# Side-chain requirements of a minibinder against an aminoglycoside phosphotransferase domain-containing protein

The surface covered by the binder combined helices and loops, with aromatic side chains lying among charged and polar ones. It belonged to the target, an aminoglycoside phosphotransferase domain-containing protein.

Target sequence: MESTYKTRLTSEQLDSIVQQHFNTGIQEYKEMTDGWANHAYFITKNDGQMVVLKIAPSNGIKLMRCEQHVMVAEVEALRLAAELQGVPVPRVLAYDPSLTQVPAEYFIMEYMPGAPYNKVKDQYSVEEQQSIEQQLGVYNRRINEIKGERFGYFSEKKPKYTTWKEAFLSLMDDMLADSKAAGVEFSIRYEELERLIQQKSDVLDDVKEPVLVHWDLWDGNVFVEAGKITAIIDFERSLWADPLMEHYFSHFNNTSGFLKGYGRAVTTESERKRRSLYDLYFDLALRIECPYRQYDNKEHIQWTIDNLEEGIKRFQSS

Starting minibinder, 64 residues: MELTDEFFASNTKDELEFIFGELLAHDDDEAKEFLRALKKYADDTGDEEYTNLYHRFQYDYYRR

Here is the predicted structure of the unmutated complex.
Amino acid sequence: MESTYKTRLTSEQLDSIVQQHFNTGIQEYKEMTDGWANHAYFITKNDGQMVVLKIAPSNGIKLMRCEQHVMVAEVEALRLAAELQGVPVPRVLAYDPSLTQVPAEYFIMEYMPGAPYNKVKDQYSVEEQQSIEQQLGVYNRRINEIKGERFGYFSEKKPKYTTWKEAFLSLMDDMLADSKAAGVEFSIRYEELERLIQQKSDVLDDVKEPVLVHWDLWDGNVFVEAGKITAIIDFERSLWADPLMEHYFSHFNNTSGFLKGYGRAVTTESERKRRSLYDLYFDLALRIECPYRQYDNKEHIQWTIDNLEEGIKRFQSS
Amino acid sequence: MELTDEFFASNTKDELEFIFGELLAHDDDEAKEFLRALKKYADDTGDEEYTNLYHRFQYDYYRR
Repeated sequence: MESTYKTRLTSEQLDSIVQQHFNTGIQEYKEMTDGWANHAYFITKNDGQMVVLKIAPSNGIKLMRCEQHVMVAEVEALRLAAELQGVPVPRVLAYDPSLTQVPAEYFIMEYMPGAPYNKVKDQYSVEEQQSIEQQLGVYNRRINEIKGERFGYFSEKKPKYTTWKEAFLSLMDDMLADSKAAGVEFSIRYEELERLIQQKSDVLDDVKEPVLVHWDLWDGNVFVEAGKITAIIDFERSLWADPLMEHYFSHFNNTSGFLKGYGRAVTTESERKRRSLYDLYFDLALRIECPYRQYDNKEHIQWTIDNLEEGIKRFQSS
Repeated sequence: MELTDEFFASNTKDELEFIFGELLAHDDDEAKEFLRALKKYADDTGDEEYTNLYHRFQYDYYRR
């Protein structure tokens, strides 16, 4: 029963995949065993080059709606971002949604050098941190220059919308439905929160153009080496959206370096009101992922509860 | 270190970020105490800048 939650590949399956896509064998490989990253393999091919294989969870795993069909989103967003010159993203080398080689979707991408910025941030001076964050702002601006035709997620199994208001309200409706199904309680009734969201939603009409948004851009998804960003990874939550939906604009981030690199701040009444909706969405996502991802760290879970309670109060008064 | 009102008032946002980053890397108990003291300072002053800093440092602490 427990093995059905994680898609682990045998060495024979890995050999077959690498032979199919690269016509070579495997010198060595390492499975990623970190929490929600258990579904990746670092592979050194016989030519000495490294690649990363990501594999989707097994069928039958209960996922938040925002986490369904995310592999196609990651592949498509990476392919689009790779066409930008000078933005360091891994190239997609192979994508197999067919379920024919193994009973899960997988894709293979470039190995990217560097270490996650959240793990090495203390090795950089204040000035170096500001420079790195300014680089991130520049890169995020470049990513947001990629335009879409409709709002929403990439998967054909996800709805597309002509307005951002419709798309965002659908995302929020899904989050609240998943919250209710998981038995999450708020300081106010669900119906009251839903009413407030609807009441405050007209500012979303100010967004006219869908752009590529990474959504999950935080220090753990940014690789650095020698004071420079070497990779931006983990595009699985990417969507066509308001650029201000990006996490780095959230109440957790928005550093002066990032804002200088991006070339704007959140300053207008419309922008502040839109951020309040996106901050609420993010606070909900943090709380609700705990039961869905089966977190067991009680301090972490309590933090997400307290953070959401504060977030709802902040939203009520916004 | 002593996490007084004077400590928070005399350091810039970037300096506090650097100091907290050091605590995250080396001293979990002091990182927790820093968070507690920062929240108290933010609540006592009502300063949105320190409230935002507290939220960021909490995020960094729990997502590390």

All structures and effects on binding were computed, not measured. Each trial made one change to the current lead, the best design up to that point, which was initially the starting minibinder.

## Helix 4 and the target's aromatic loop residues

Given p.Arg56Tyr, the variant was expected to bind about as well as the current lead. Arg56, on binder helix 4, had rested against target Phe252. Tyrosine kept that contact, extended along target Asn253, Asn254 and Thr255, and hydrogen-bonded to target Lys121. The wider footprint brought no evident advantage, and arginine was retained.

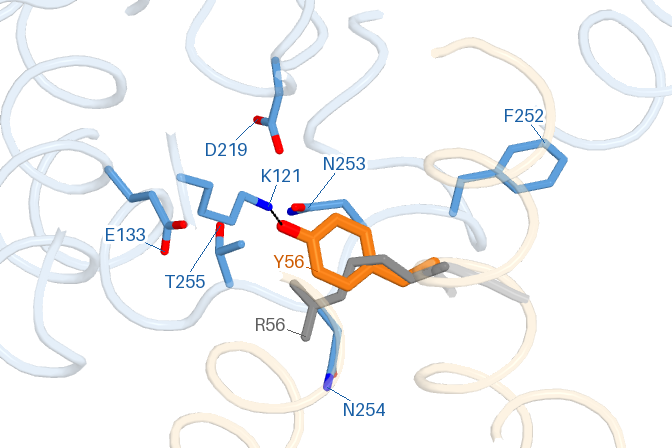
The p.Arg56Tyr change, with the old side chain in gray, the new in orange, and target residues including Lys121, Phe252 and Asn254 in blue. Each close-up shows one of several predicted models, with close polar atoms joined by dashes; the text follows the consensus of the predictions, so the two can differ.

Carrying p.Arg63Phe, the design was predicted to be a weaker binder than the current lead. Near the end of helix 4, Arg63 had lain against target Trp218 and formed a salt bridge with target Glu289, although it also approached the like charge of target Arg293. Phenylalanine could not supply that ion pair, but the variant had no reliable pose with which to confirm the cause.

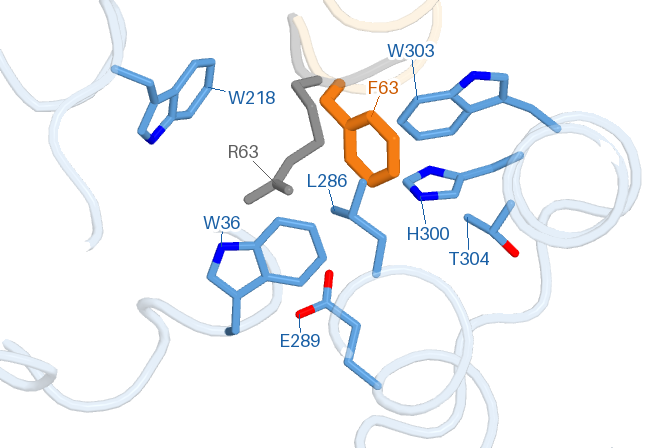
The p.Arg63Phe variant laid onto the earlier pose, near target Trp218, Glu289 and Trp303.

## Helix 2 beside target Val126

With p.Asp14His in place, the current lead was predicted to be matched as a binder. On binder helix 2, Asp14 had touched target Val126 and hydrogen-bonded to target Gln130. Histidine preserved both interactions and added packing against Gln130, suggesting that a negative charge was unnecessary here.

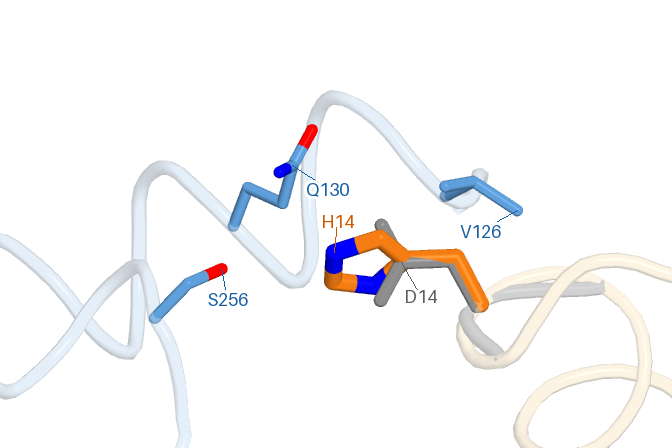
The p.Asp14His change beside target Val126, Gln130 and Ser256.

For p.Asp14Asn, the predicted outcome was essentially unchanged affinity. Asparagine resembles aspartate in size but is neutral. The variant could not be placed with confidence, so the fate of the contacts with target Val126 and Gln130 was unknown. Asp14 stayed in the lead.

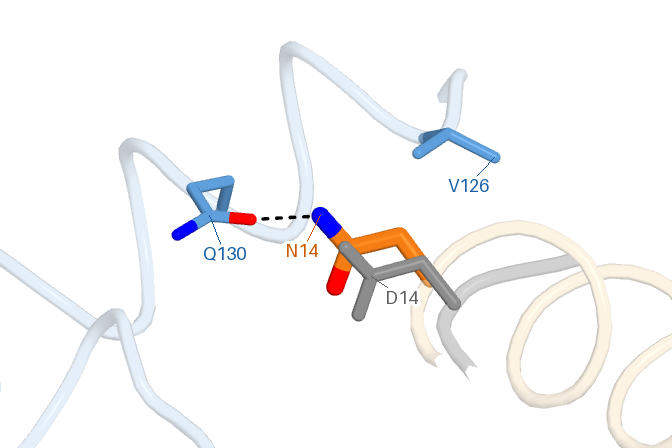
The p.Asp14Asn change with target Val126 and Gln130.

## Along the binding face of helix 4

After p.Tyr62Ile, modelled affinity remained near that of the current lead. Binder Tyr62 had contacted target Glu299, His300 and Trp303, whereas isoleucine reached only the latter two. Elsewhere, binder Arg63 gained a salt bridge to target Asp216, and binder Ala25 parted from target Asp122. An aliphatic side chain appeared adequate against the two target rings.

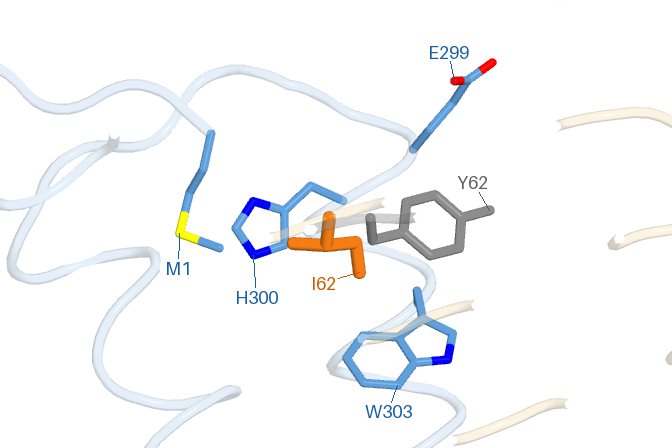
The p.Tyr62Ile change facing target Glu299, His300 and Trp303.

Given p.Arg56Ile, the variant was expected to roughly equal the current lead in binding. Isoleucine maintained the contact with target Phe252 and added target Asn253, while binder Asp14 and Glu17 gained hydrogen bonds to target Asn254. Arginine, tyrosine and isoleucine all reached Phe252, which may explain why they were interchangeable.

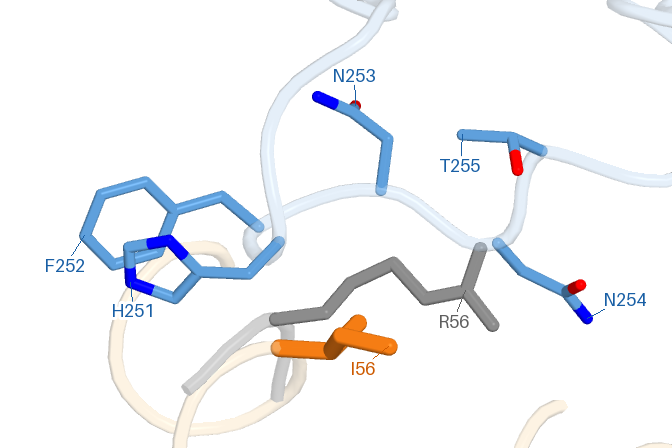
The p.Arg56Ile change alongside target residues His251 to Thr255.

Carrying p.Asp60Ala, the design was predicted to bind much like the current lead. Binder Asp60 had sat close to another acid, target Asp219, and alanine made no persistent target contact. Removing the possible repulsion was apparently insufficient to help, and the change was not kept.

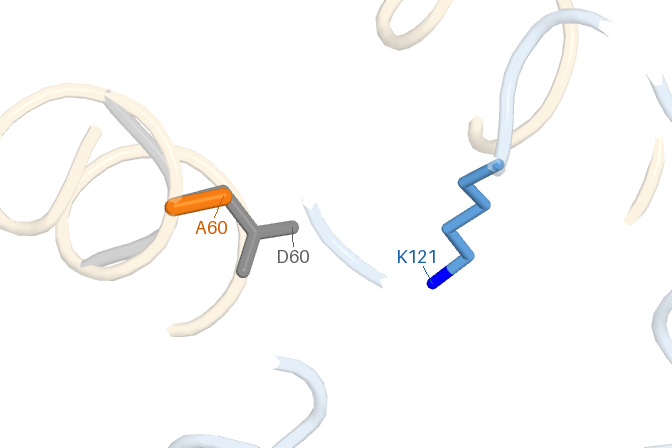
The p.Asp60Ala change near target Lys121.

When p.Tyr59Glu was introduced, the current lead was predicted to remain the better binder. Binder Tyr59 had nestled among target Trp218, His247, Phe252, Phe282, Leu286 and Trp303. No dependable pose emerged for the variant, but glutamate would plausibly have suited this largely nonpolar pocket poorly, since it lacks a ring and its charge is costly to remove from water.

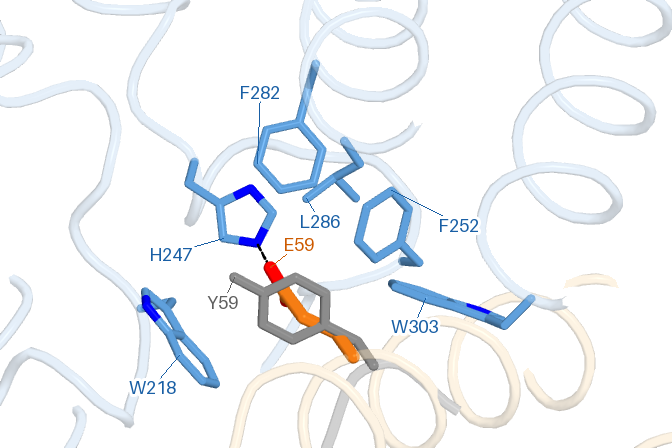
The p.Tyr59Glu change among target Trp218, His247, Phe252, Phe282, Leu286 and Trp303.

For p.Tyr62Leu, the prediction was little or no change in affinity. Like isoleucine, leucine kept target His300 and Trp303 but gave up Glu299. Binder Arg63 again paired with target Asp216, and binder Ala25 again left target Asp122. Neither an aromatic ring nor a particular branching seemed essential, and Tyr62 was retained.

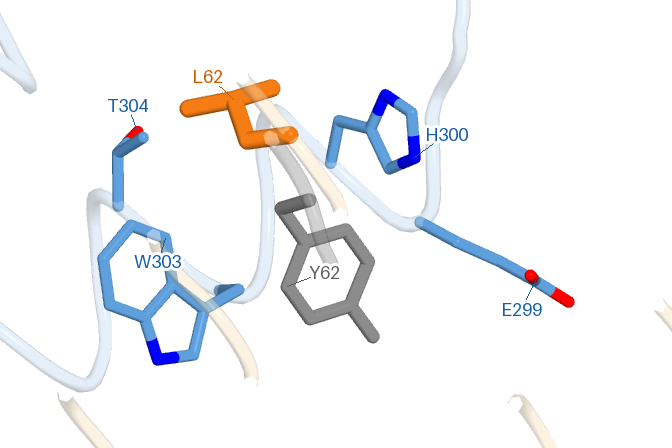
The p.Tyr62Leu change beside target Glu299, His300, Trp303 and Thr304.

After p.Arg63Thr, computed affinity was diminished relative to the current lead. The short, neutral threonine probably could not reproduce arginine's reach to target Trp218 and Glu289, although its placement was too uncertain to show this.

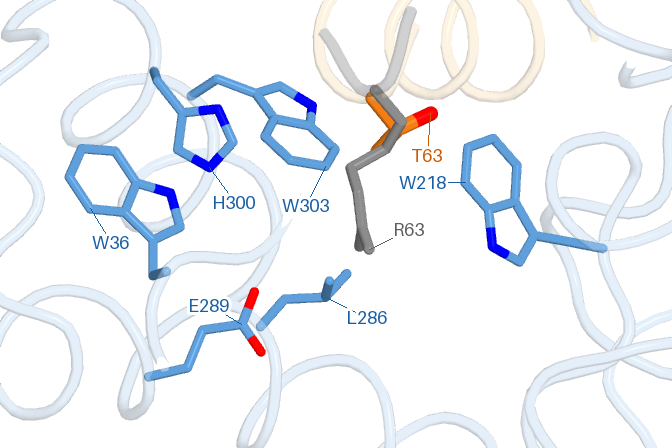
The p.Arg63Thr change with target residues including Trp218, Leu286 and Glu289.

Given p.Arg63Asp, the variant was expected to fall short of the current lead in binding. It too lacked a trustworthy pose. Aspartate offered less surface to target Trp218 and carried the same charge as target Glu289. Because neutral replacements had also fared worse, the loss of arginine was a more general explanation than repulsion.

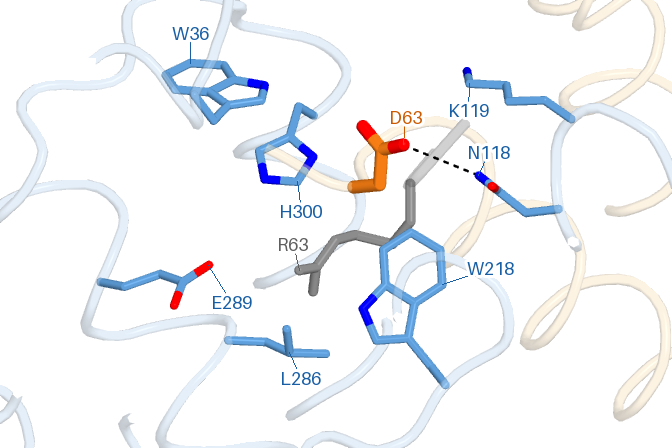
The p.Arg63Asp change with target residues including Trp218, Glu289 and His300.

## The target loop around Phe252 and Asn253

Carrying p.Asn52Gln, the design was predicted to be a far stronger binder than the current lead. On binder helix 4, Asn52 had only grazed target His251. Glutamine, longer by one methylene group, hydrogen-bonded to the backbone of target Asn253 and lay against both Asn253 and Asn254. Binder Arg56 also gained a hydrogen bond to target Asn254, while binder Phe18 and Ala25 lost contact with target Val126 and Asp122, respectively. The extra length probably let the amide engage the loop, outweighing those losses. This variant became the current lead.

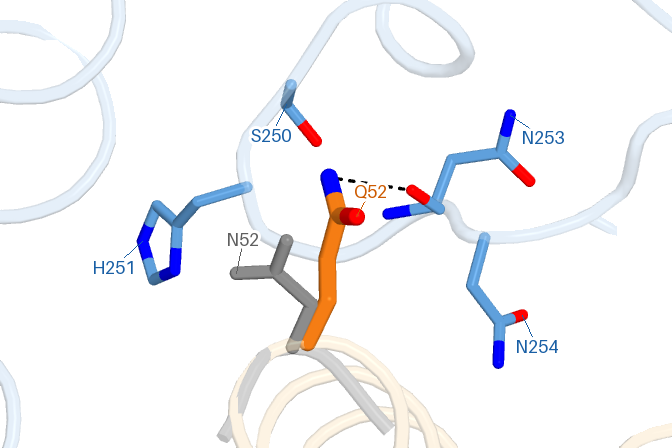
The p.Asn52Gln change beside target Ser250, His251, Asn253 and Asn254.

With p.Asp60His added, the current lead was predicted to be outperformed by a wide margin. Where aspartate had approached the like charge of target Asp219, histidine hydrogen-bonded to the backbone of target Phe252. The pose also shifted. Binder Glu17 gained a hydrogen bond to target Asn254 and no longer lay near the acidic target Glu133, while binder Ala25 and Tyr54 met target Asp122 and Trp303, respectively. Binder Asp14 left target Val126, and binder Lys32 lost its salt bridge to target Glu299.

Alanine had removed the same charge without benefit, so the new hydrogen bond or the repositioning probably contributed, although alanine had been tested without binder Gln52. His60 was carried forward with Gln52.

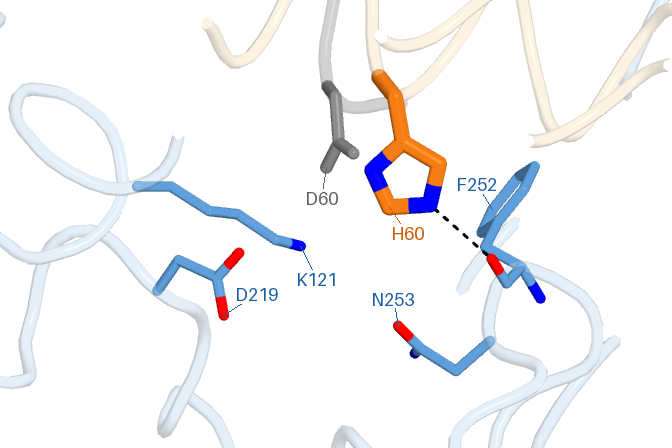
The p.Asp60His change with target Lys121, Asp219, Phe252 and Asn253.

## The end of helix 4 near target Trp218

For p.Arg63Ala, the predicted outcome was a large loss of affinity. In the current lead, binder Arg63 still leaned on target Trp218, though without its earlier salt bridge. Alanine touched target Trp303 instead. Binder Glu17 lost its hydrogen bond to target Asn254, and Trp303 lost both packing from binder Tyr54 and a hydrogen bond with binder His55. New contacts from binder Lys32 and Tyr62 to target Glu299, and from the Tyr62 backbone to target His300, did not compensate. Arginine's value thus seemed to extend beyond ion pairing, perhaps to holding the pose through Trp218.

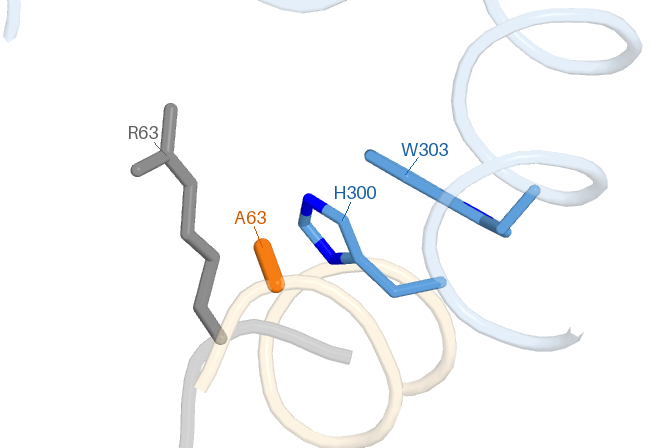
The p.Arg63Ala change near target His300 and Trp303, with the old binder laid onto the new pose.

## The interface as a whole

The best design overall combined p.Asn52Gln and p.Asp60His. Its interface was modelled with confidence, and it was predicted to bind far better than the starting minibinder.

Final sequence: MELTDEFFASNTKDELEFIFGELLAHDDDEAKEFLRALKKYADDTGDEEYTQLYHRFQYHYYRR

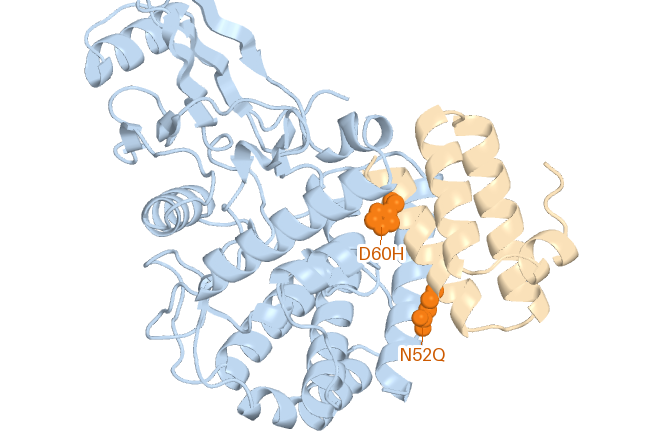
The final complex, with the target in pale blue, the binder in pale orange, and side chains differing from the start as orange spheres.

The predictions favored an interface carried mainly by binder helix 4, with an aromatic Tyr59 in the nonpolar pocket and a long Arg63 reaching target Trp218. They also favored polar side chains able to hydrogen-bond to the target's loop backbone, as binder Gln52 did at Asn253 and binder His60 at Phe252. Binder positions 14, 56 and 62 tolerated the replacements tried, even when contacts were gained or lost. The choices predicted to be worth avoiding were glutamate at binder position 59, a short, acidic or phenylalanine side chain at 63, and a return to asparagine at 52 or aspartate at 60.